User: The target is a phage portal protein, or possibly one domain of it: MGYLYDEGVFSAPETALTAAEIEARKVALVQSFMDAAARSLRYDSIANAITYADEPAVPKFQSEGQAFRAWRSLVWARCYEILADVEAGERDVPSDGELIDQLPRLQLPGSGAGN

The starting nanobody, numbered sequentially along its chain, is: QVQLVESGGGLVQAGGSLRLSCAVSGRTFLDLIMGWFRQAPGKEREFVAGIHVFAHITYVADSAKGRFTISRDNAKNSVYLQMDSLKPEDTALYYCAATDDEYLEGVQREGYFDYWGQGTQVTVSS

Model: All structures and binding outcomes discussed here are computer predictions, not measurements.

User: The first trial combines F54Q, I57V, Y59H and E105V. In the binder's CDR2, Phe54 rests against target Leu29, Ser32, Phe33, Ala36 and Ile100, Ile57 meets Ala37 and Leu106, and Tyr59 meets Gly112 and Ala113. In CDR3, Glu105 forms a salt bridge with target Arg42. What happens?

Model: The variant ranks far below the starting design, which remains the baseline. It has no reliably predicted placement on the target. Giving up both a hydrophobic anchor and a charge pair could be costly, but the four effects cannot be separated.

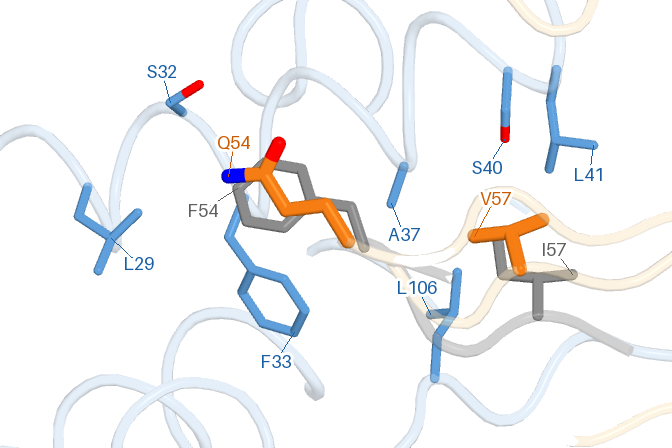
F54Q and I57V near target Leu29, Phe33, Ala37 and Leu106, with old side chains gray, new ones orange and target residues blue. Throughout, dashed lines are the polar contacts of just the one model drawn; the description keeps to bonds found in a majority of the models.

User: What about H52F, A55S, Y59N and Y103M? In CDR2, His52 grazes target Ala36 and Ser40, Ala55 touches Ala37, and Tyr59 lies against Gly112 and Ala113. CDR3's Tyr103 contacts target Arg39, Ser40 and Arg42.

Model: This set scores below the baseline. Its position is again uncertain, so contacts cannot explain the result, though losing two tyrosine rings may remove useful surface.

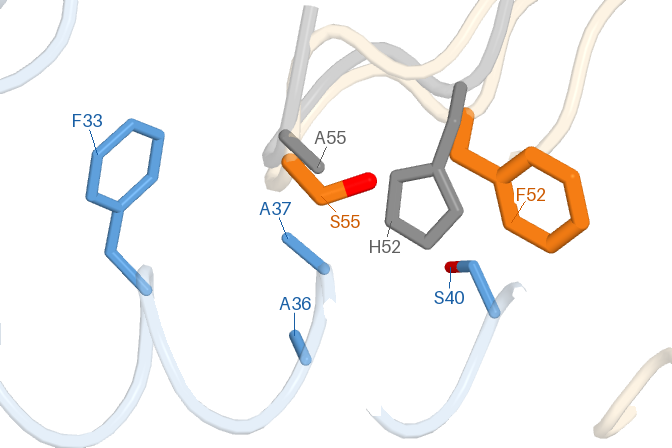
A55S and H52F beside target Phe33, Ala36, Ala37 and Ser40.

User: Take L30F, F54L, Y103W and E105K. Leu30 in CDR1 has no lasting target contact. Binder Phe54 covers the patch around target Phe33, while Tyr103 and Glu105 both engage target Arg42.

Model: It ranks lower, with no dependable binding geometry. A lysine facing the target's arginine could turn attraction into repulsion, but any of the four replacements might contribute.

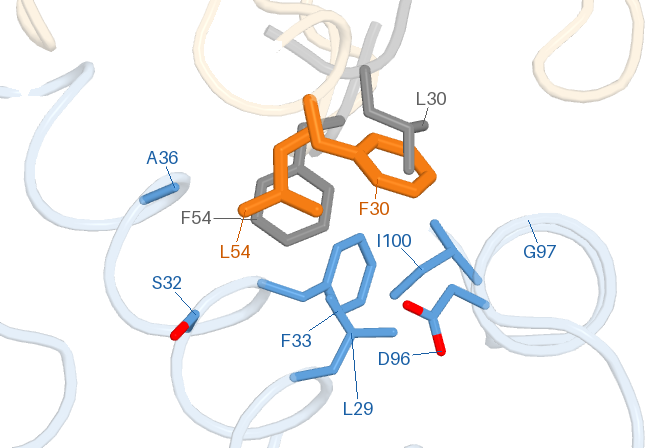
F54L and L30F with target Leu29, Ser32, Phe33, Ala36 and Ile100.

User: How do H56G and E105D fare? CDR2's His56 leans on target Arg105, and binder Glu105 pairs with target Arg42.

Model: The pair ranks higher and becomes the baseline. Binder Gly56 only brushes target Phe33 and Arg105, Asp105 keeps the salt bridge to Arg42, and Tyr103 loses contact with Arg39. The contacts do not explain the gain. Glycine may let the loop bend more easily, or the shorter acid may hold its partner with less flexibility.

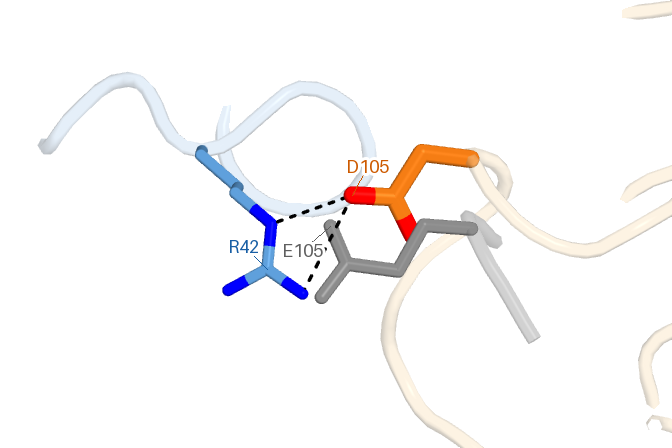
E105D next to target Arg42.

User: And L104N alone? CDR3's Leu104 touches target Ser40, and their backbones share a hydrogen bond.

Model: That scores below the baseline. Binder Asn104 keeps both interactions and adds another hydrogen bond to target Ser40. The site probably prefers a nonpolar side chain, since the extra bond may not repay the cost of drawing an amide out of water.

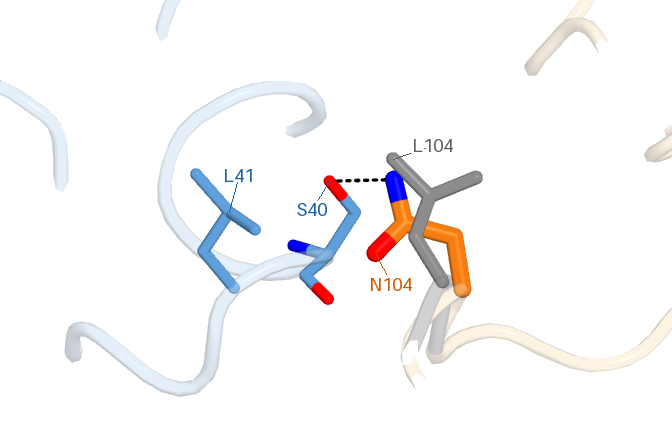
L104N beside target Ser40 and Leu41.

User: Suppose F54L is made by itself. The binder's ring spans target Leu29, Ser32, Phe33, Ala36 and Ile100.

Model: The design ranks lower. Binder Leu54 still meets target Phe33, Ala36 and Ile100 but no longer reaches Leu29 or Ser32. Framework Arg72 also comes near target Arg105, bringing like charges together. Leucine seems too small to substitute for the broad ring.

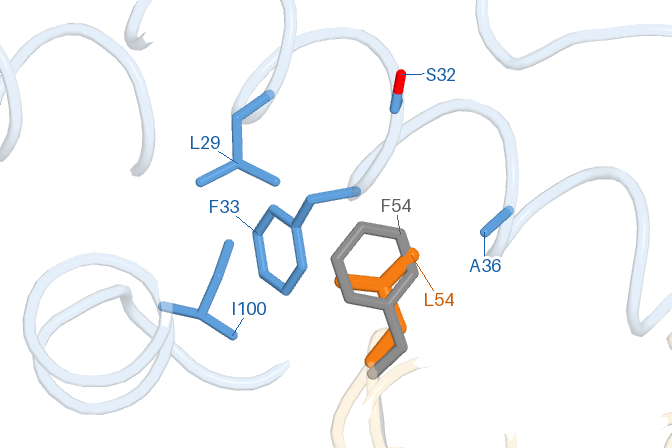
F54L among target Leu29, Ser32, Phe33, Ala36 and Ile100.

User: What does I57L do? Binder Ile57 now sits against target Ala37, Leu106 and Leu108.

Model: It scores above the baseline and is carried forward. Binder Leu57 keeps target Leu106 and Leu108 and trades Ala37 for Leu41, while Tyr59 gains contact with Gly112. The two side chains are isomers, so shape is the likely cause: leucine branches farther from the backbone and may fit better among the target's leucines.

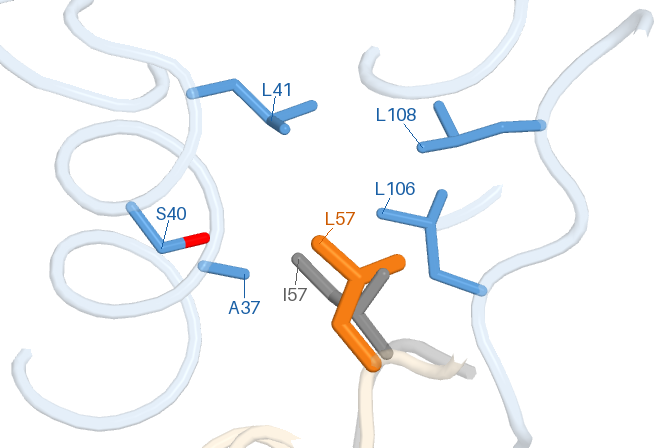
I57L with target Ala37, Leu41, Leu106 and Leu108.

User: Now consider A55F, T58E, L104F and Q108K. In CDR2, Ala55 touches target Ala36 and Ala37, and Thr58 hydrogen-bonds to Arg105. In CDR3, Leu104 has its backbone bond to target Ser40, and Gln108 skims Asn115.

Model: The combination ranks higher and is the new baseline. The nanobody shifts on the target. Its Phe55 covers target Phe33, Ala36 and Ala37. Its Glu58 lies along target Arg105, forms a salt bridge with it, and makes backbone hydrogen bonds to Leu106 and Leu108. Its Phe104 keeps the bond to target Ser40 and reaches Leu41 and Leu108, whereas its Lys108 only grazes Gly110 and Ser111.

Elsewhere, binder Gly56 gains a backbone bond to target Leu106, Leu57 meets Ala37, and Tyr59 hydrogen-bonds to Glu64. Binder His52 leaves target Ser40, and Phe54 leaves Leu29 and Ser32. More hydrophobic burial and strand-like pairing with the target's loop plausibly outweigh those losses, though this trial credits no single replacement.

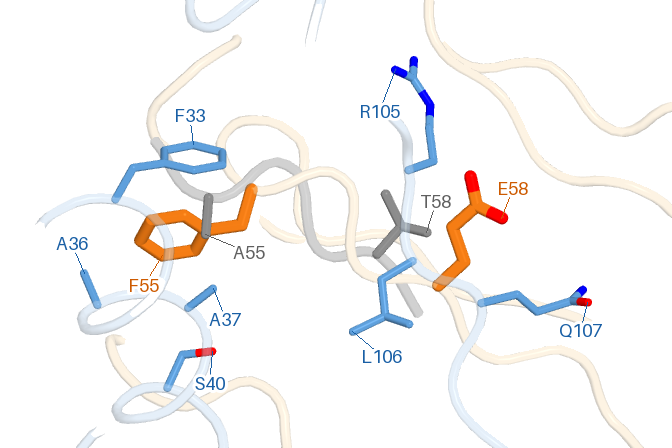
A55F and T58E near target Phe33, Ala36, Ala37, Arg105 and Leu106.

User: How about Y59M with D105E? Binder Tyr59 bonds to target Glu64 and rests on Leu108 and Pro109, while Asp105 lies against Arg42 in a salt bridge.

Model: Together they score far below the baseline. Binder Met59 retains only target Leu108, whereas Glu105 preserves the interactions with Arg42. Loss of the tyrosine's ring and hydroxyl is the likelier explanation, although the longer acid may share the blame.

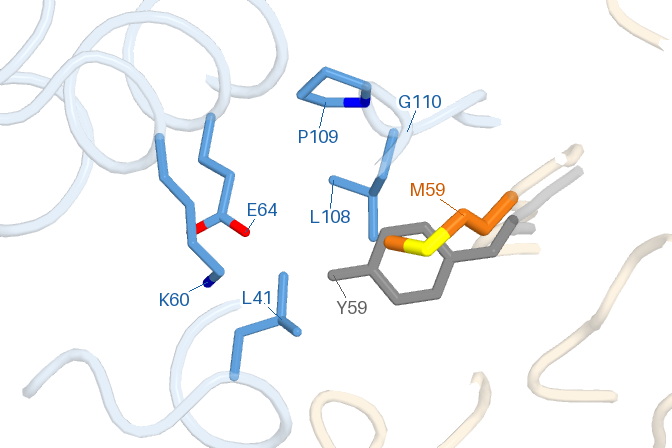
Y59M with target Glu64, Leu108 and Pro109.

User: What follows from T28S, F55T, E58T and F104L? CDR1's Thr28 makes no persistent target contact. Binder Phe55 covers target Phe33, Ala36 and Ala37, Glu58 holds Arg105, Leu106 and Leu108, and Phe104 engages Ser40, Leu41 and Leu108.

Model: The result ranks much lower, and the nanobody moves. Binder Ser28 still makes no steady contact, Thr55 loses target Phe33, Thr58 merely brushes Arg105, Ala113 and Gly114, and Leu104 keeps just the backbone bond to Ser40. Binder Phe54 regains target Leu29, Ser32 and Ala36, but Gly56 loses its bond to Leu106, and Tyr59 loses Glu64 and Leu108. This suggests that the two rings and the glutamate, as a group, support the pairing with the target's loop.

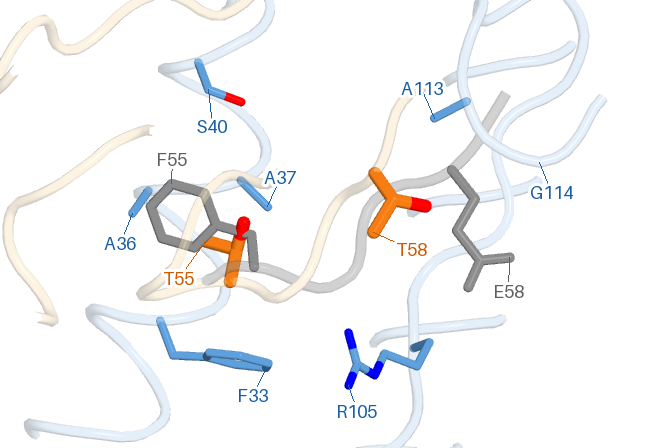
F55T and E58T near target Phe33, Ala36, Ala37 and Arg105.

User: What is the effect of L57V? Binder Leu57 currently contacts target Ala37 and Leu106.

Model: Valine scores below leucine. It touches target Leu106 and Leu108 but not Ala37. Binder Tyr59 loses its bond to target Glu64, while framework Asp62 gains one to the backbone of Ser111. Valine is shorter and, like isoleucine, branches beside the backbone, so it probably fills this space less well.

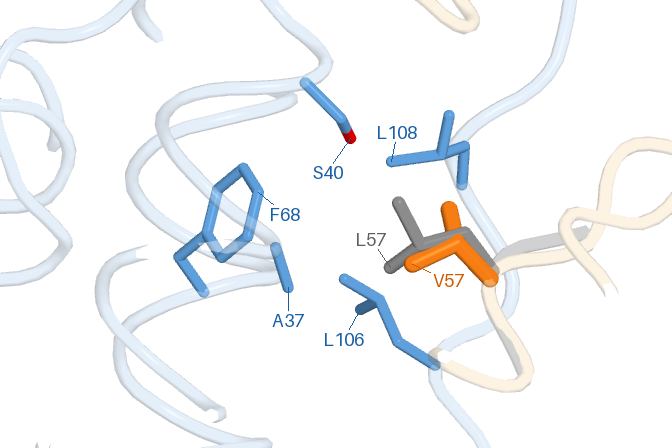
L57V among target Ala37, Phe68, Leu106 and Leu108.

User: And L57P, replacing the same leucine between target Ala37 and Leu106?

Model: Proline ranks far lower. It too meets target Leu106 and Leu108, but binder Gly56 loses its backbone bond to Leu106 and Tyr59 its bond to Glu64. Proline's constrained backbone likely distorts the stretch of CDR2 that pairs with the target.

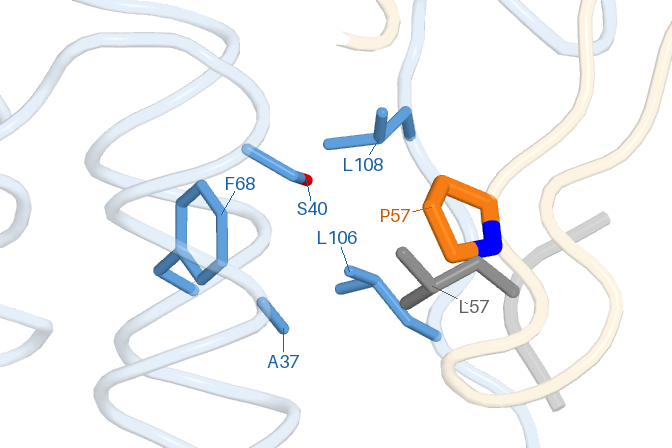
L57P among target Ala37, Phe68, Leu106 and Leu108.

User: Another trial pairs F55Y with F104N. Binder Phe55 lies on target Phe33, Ala36 and Ala37, and Phe104 touches Leu41 and Leu108 while bonding to the Ser40 backbone.

Model: This scores far below the baseline, and no trustworthy placement emerges. Both replacements bring polar groups to nonpolar surfaces. Asparagine already ranks below leucine at binder position 104, so the tyrosine's own effect remains unknown.

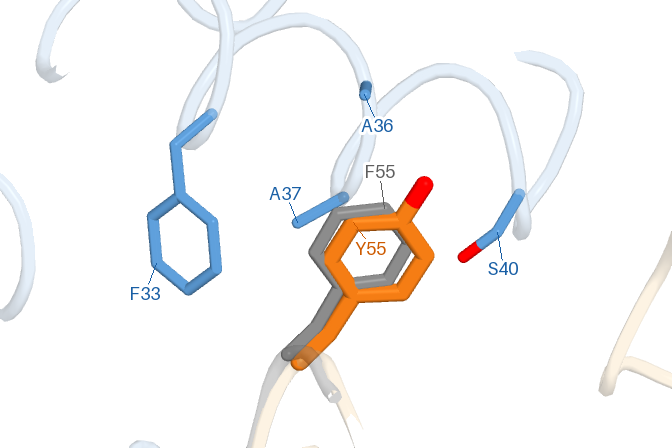
F55Y beside target Phe33, Ala36, Ala37 and Ser40.

User: What if F55M alone replaces the ring lying on target Phe33, Ala36 and Ala37?

Model: The variant ranks lower. Binder Met55 reaches the same three residues, although Glu58 no longer lies snugly along target Arg105. The contacts say little about why, but a rigid, flat ring may seat on this helix better than a flexible chain.

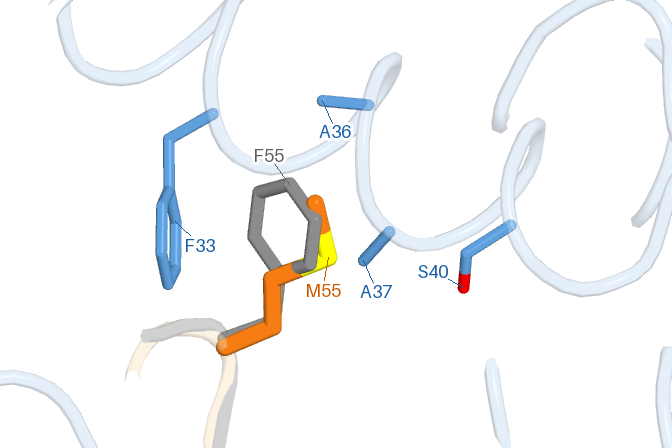
F55M against target Phe33, Ala36, Ala37 and Ser40.

User: How does F104I compare? Binder Phe104 spans target Leu41 and Leu108 and has the backbone bond to Ser40.

Model: It scores far below the baseline. Binder Ile104 keeps target Ser40 and Leu41 but misses Leu108. Binder Tyr59 loses its bond to target Glu64, while Lys108 gains one to the Gly110 backbone. Being hydrophobic is apparently not enough here: the side chain seems to need the reach to bridge the target's helix and loop.

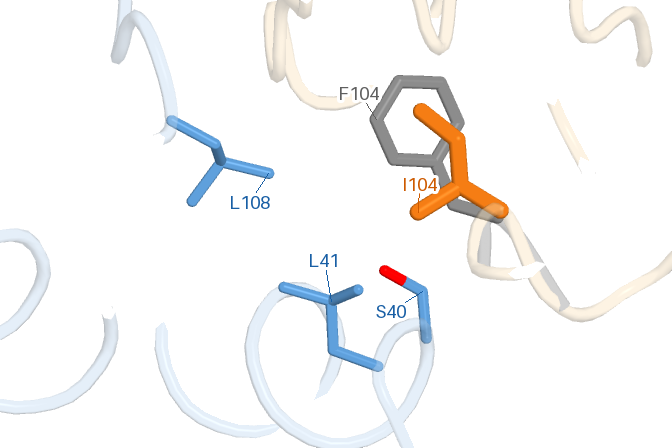
F104I with target Ser40, Leu41 and Leu108.

User: Which design is best overall?

Model: The one carrying A55F, H56G, I57L, T58E, L104F, E105D and Q108K. It ranks far higher than the start, and its interface is predicted with confidence. Its sequence is: QVQLVESGGGLVQAGGSLRLSCAVSGRTFLDLIMGWFRQAPGKEREFVAGIHVFFGLEYVADSAKGRFTISRDNAKNSVYLQMDSLKPEDTALYYCAATDDEYFDGVKREGYFDYWGQGTQVTVSS

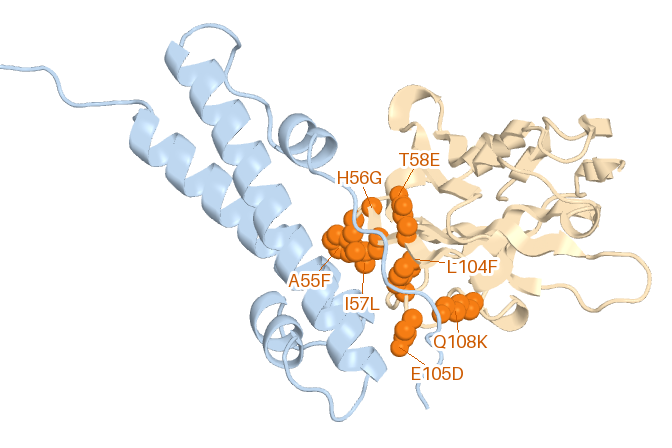
The whole final complex, with the target pale blue, the binder pale orange and side chains that differ from the start as orange spheres.

User: What does this target want from a binder?

Model: The predictions favor hydrophobic side chains of particular shapes. In the binder's CDR2, Phe54 covers target Phe33 and Ile100, Phe55 covers Phe33, Ala36 and Ala37, and Leu57 fits between Ala37 and Leu106. In CDR3, Phe104 bridges target Leu41 and Leu108. Single replacements support all four choices.

They also favor backbone pairing of binder Gly56 and Glu58 with the target's loop at Leu106 and Leu108, and acids facing its arginines: binder Glu58 with target Arg105, and Asp105 with Arg42. Binder Tyr59 bonds to target Glu64 and rests on Leu108 and Pro109, while Tyr103 lies against Ser40 and Arg42. These preferences are less certain, because those positions change only in combinations.

The predictions weigh against swapping the three phenylalanines for nonaromatic side chains, placing a branch beside the backbone or a proline at binder position 57, and putting a small polar residue at position 104, even one that adds a hydrogen bond.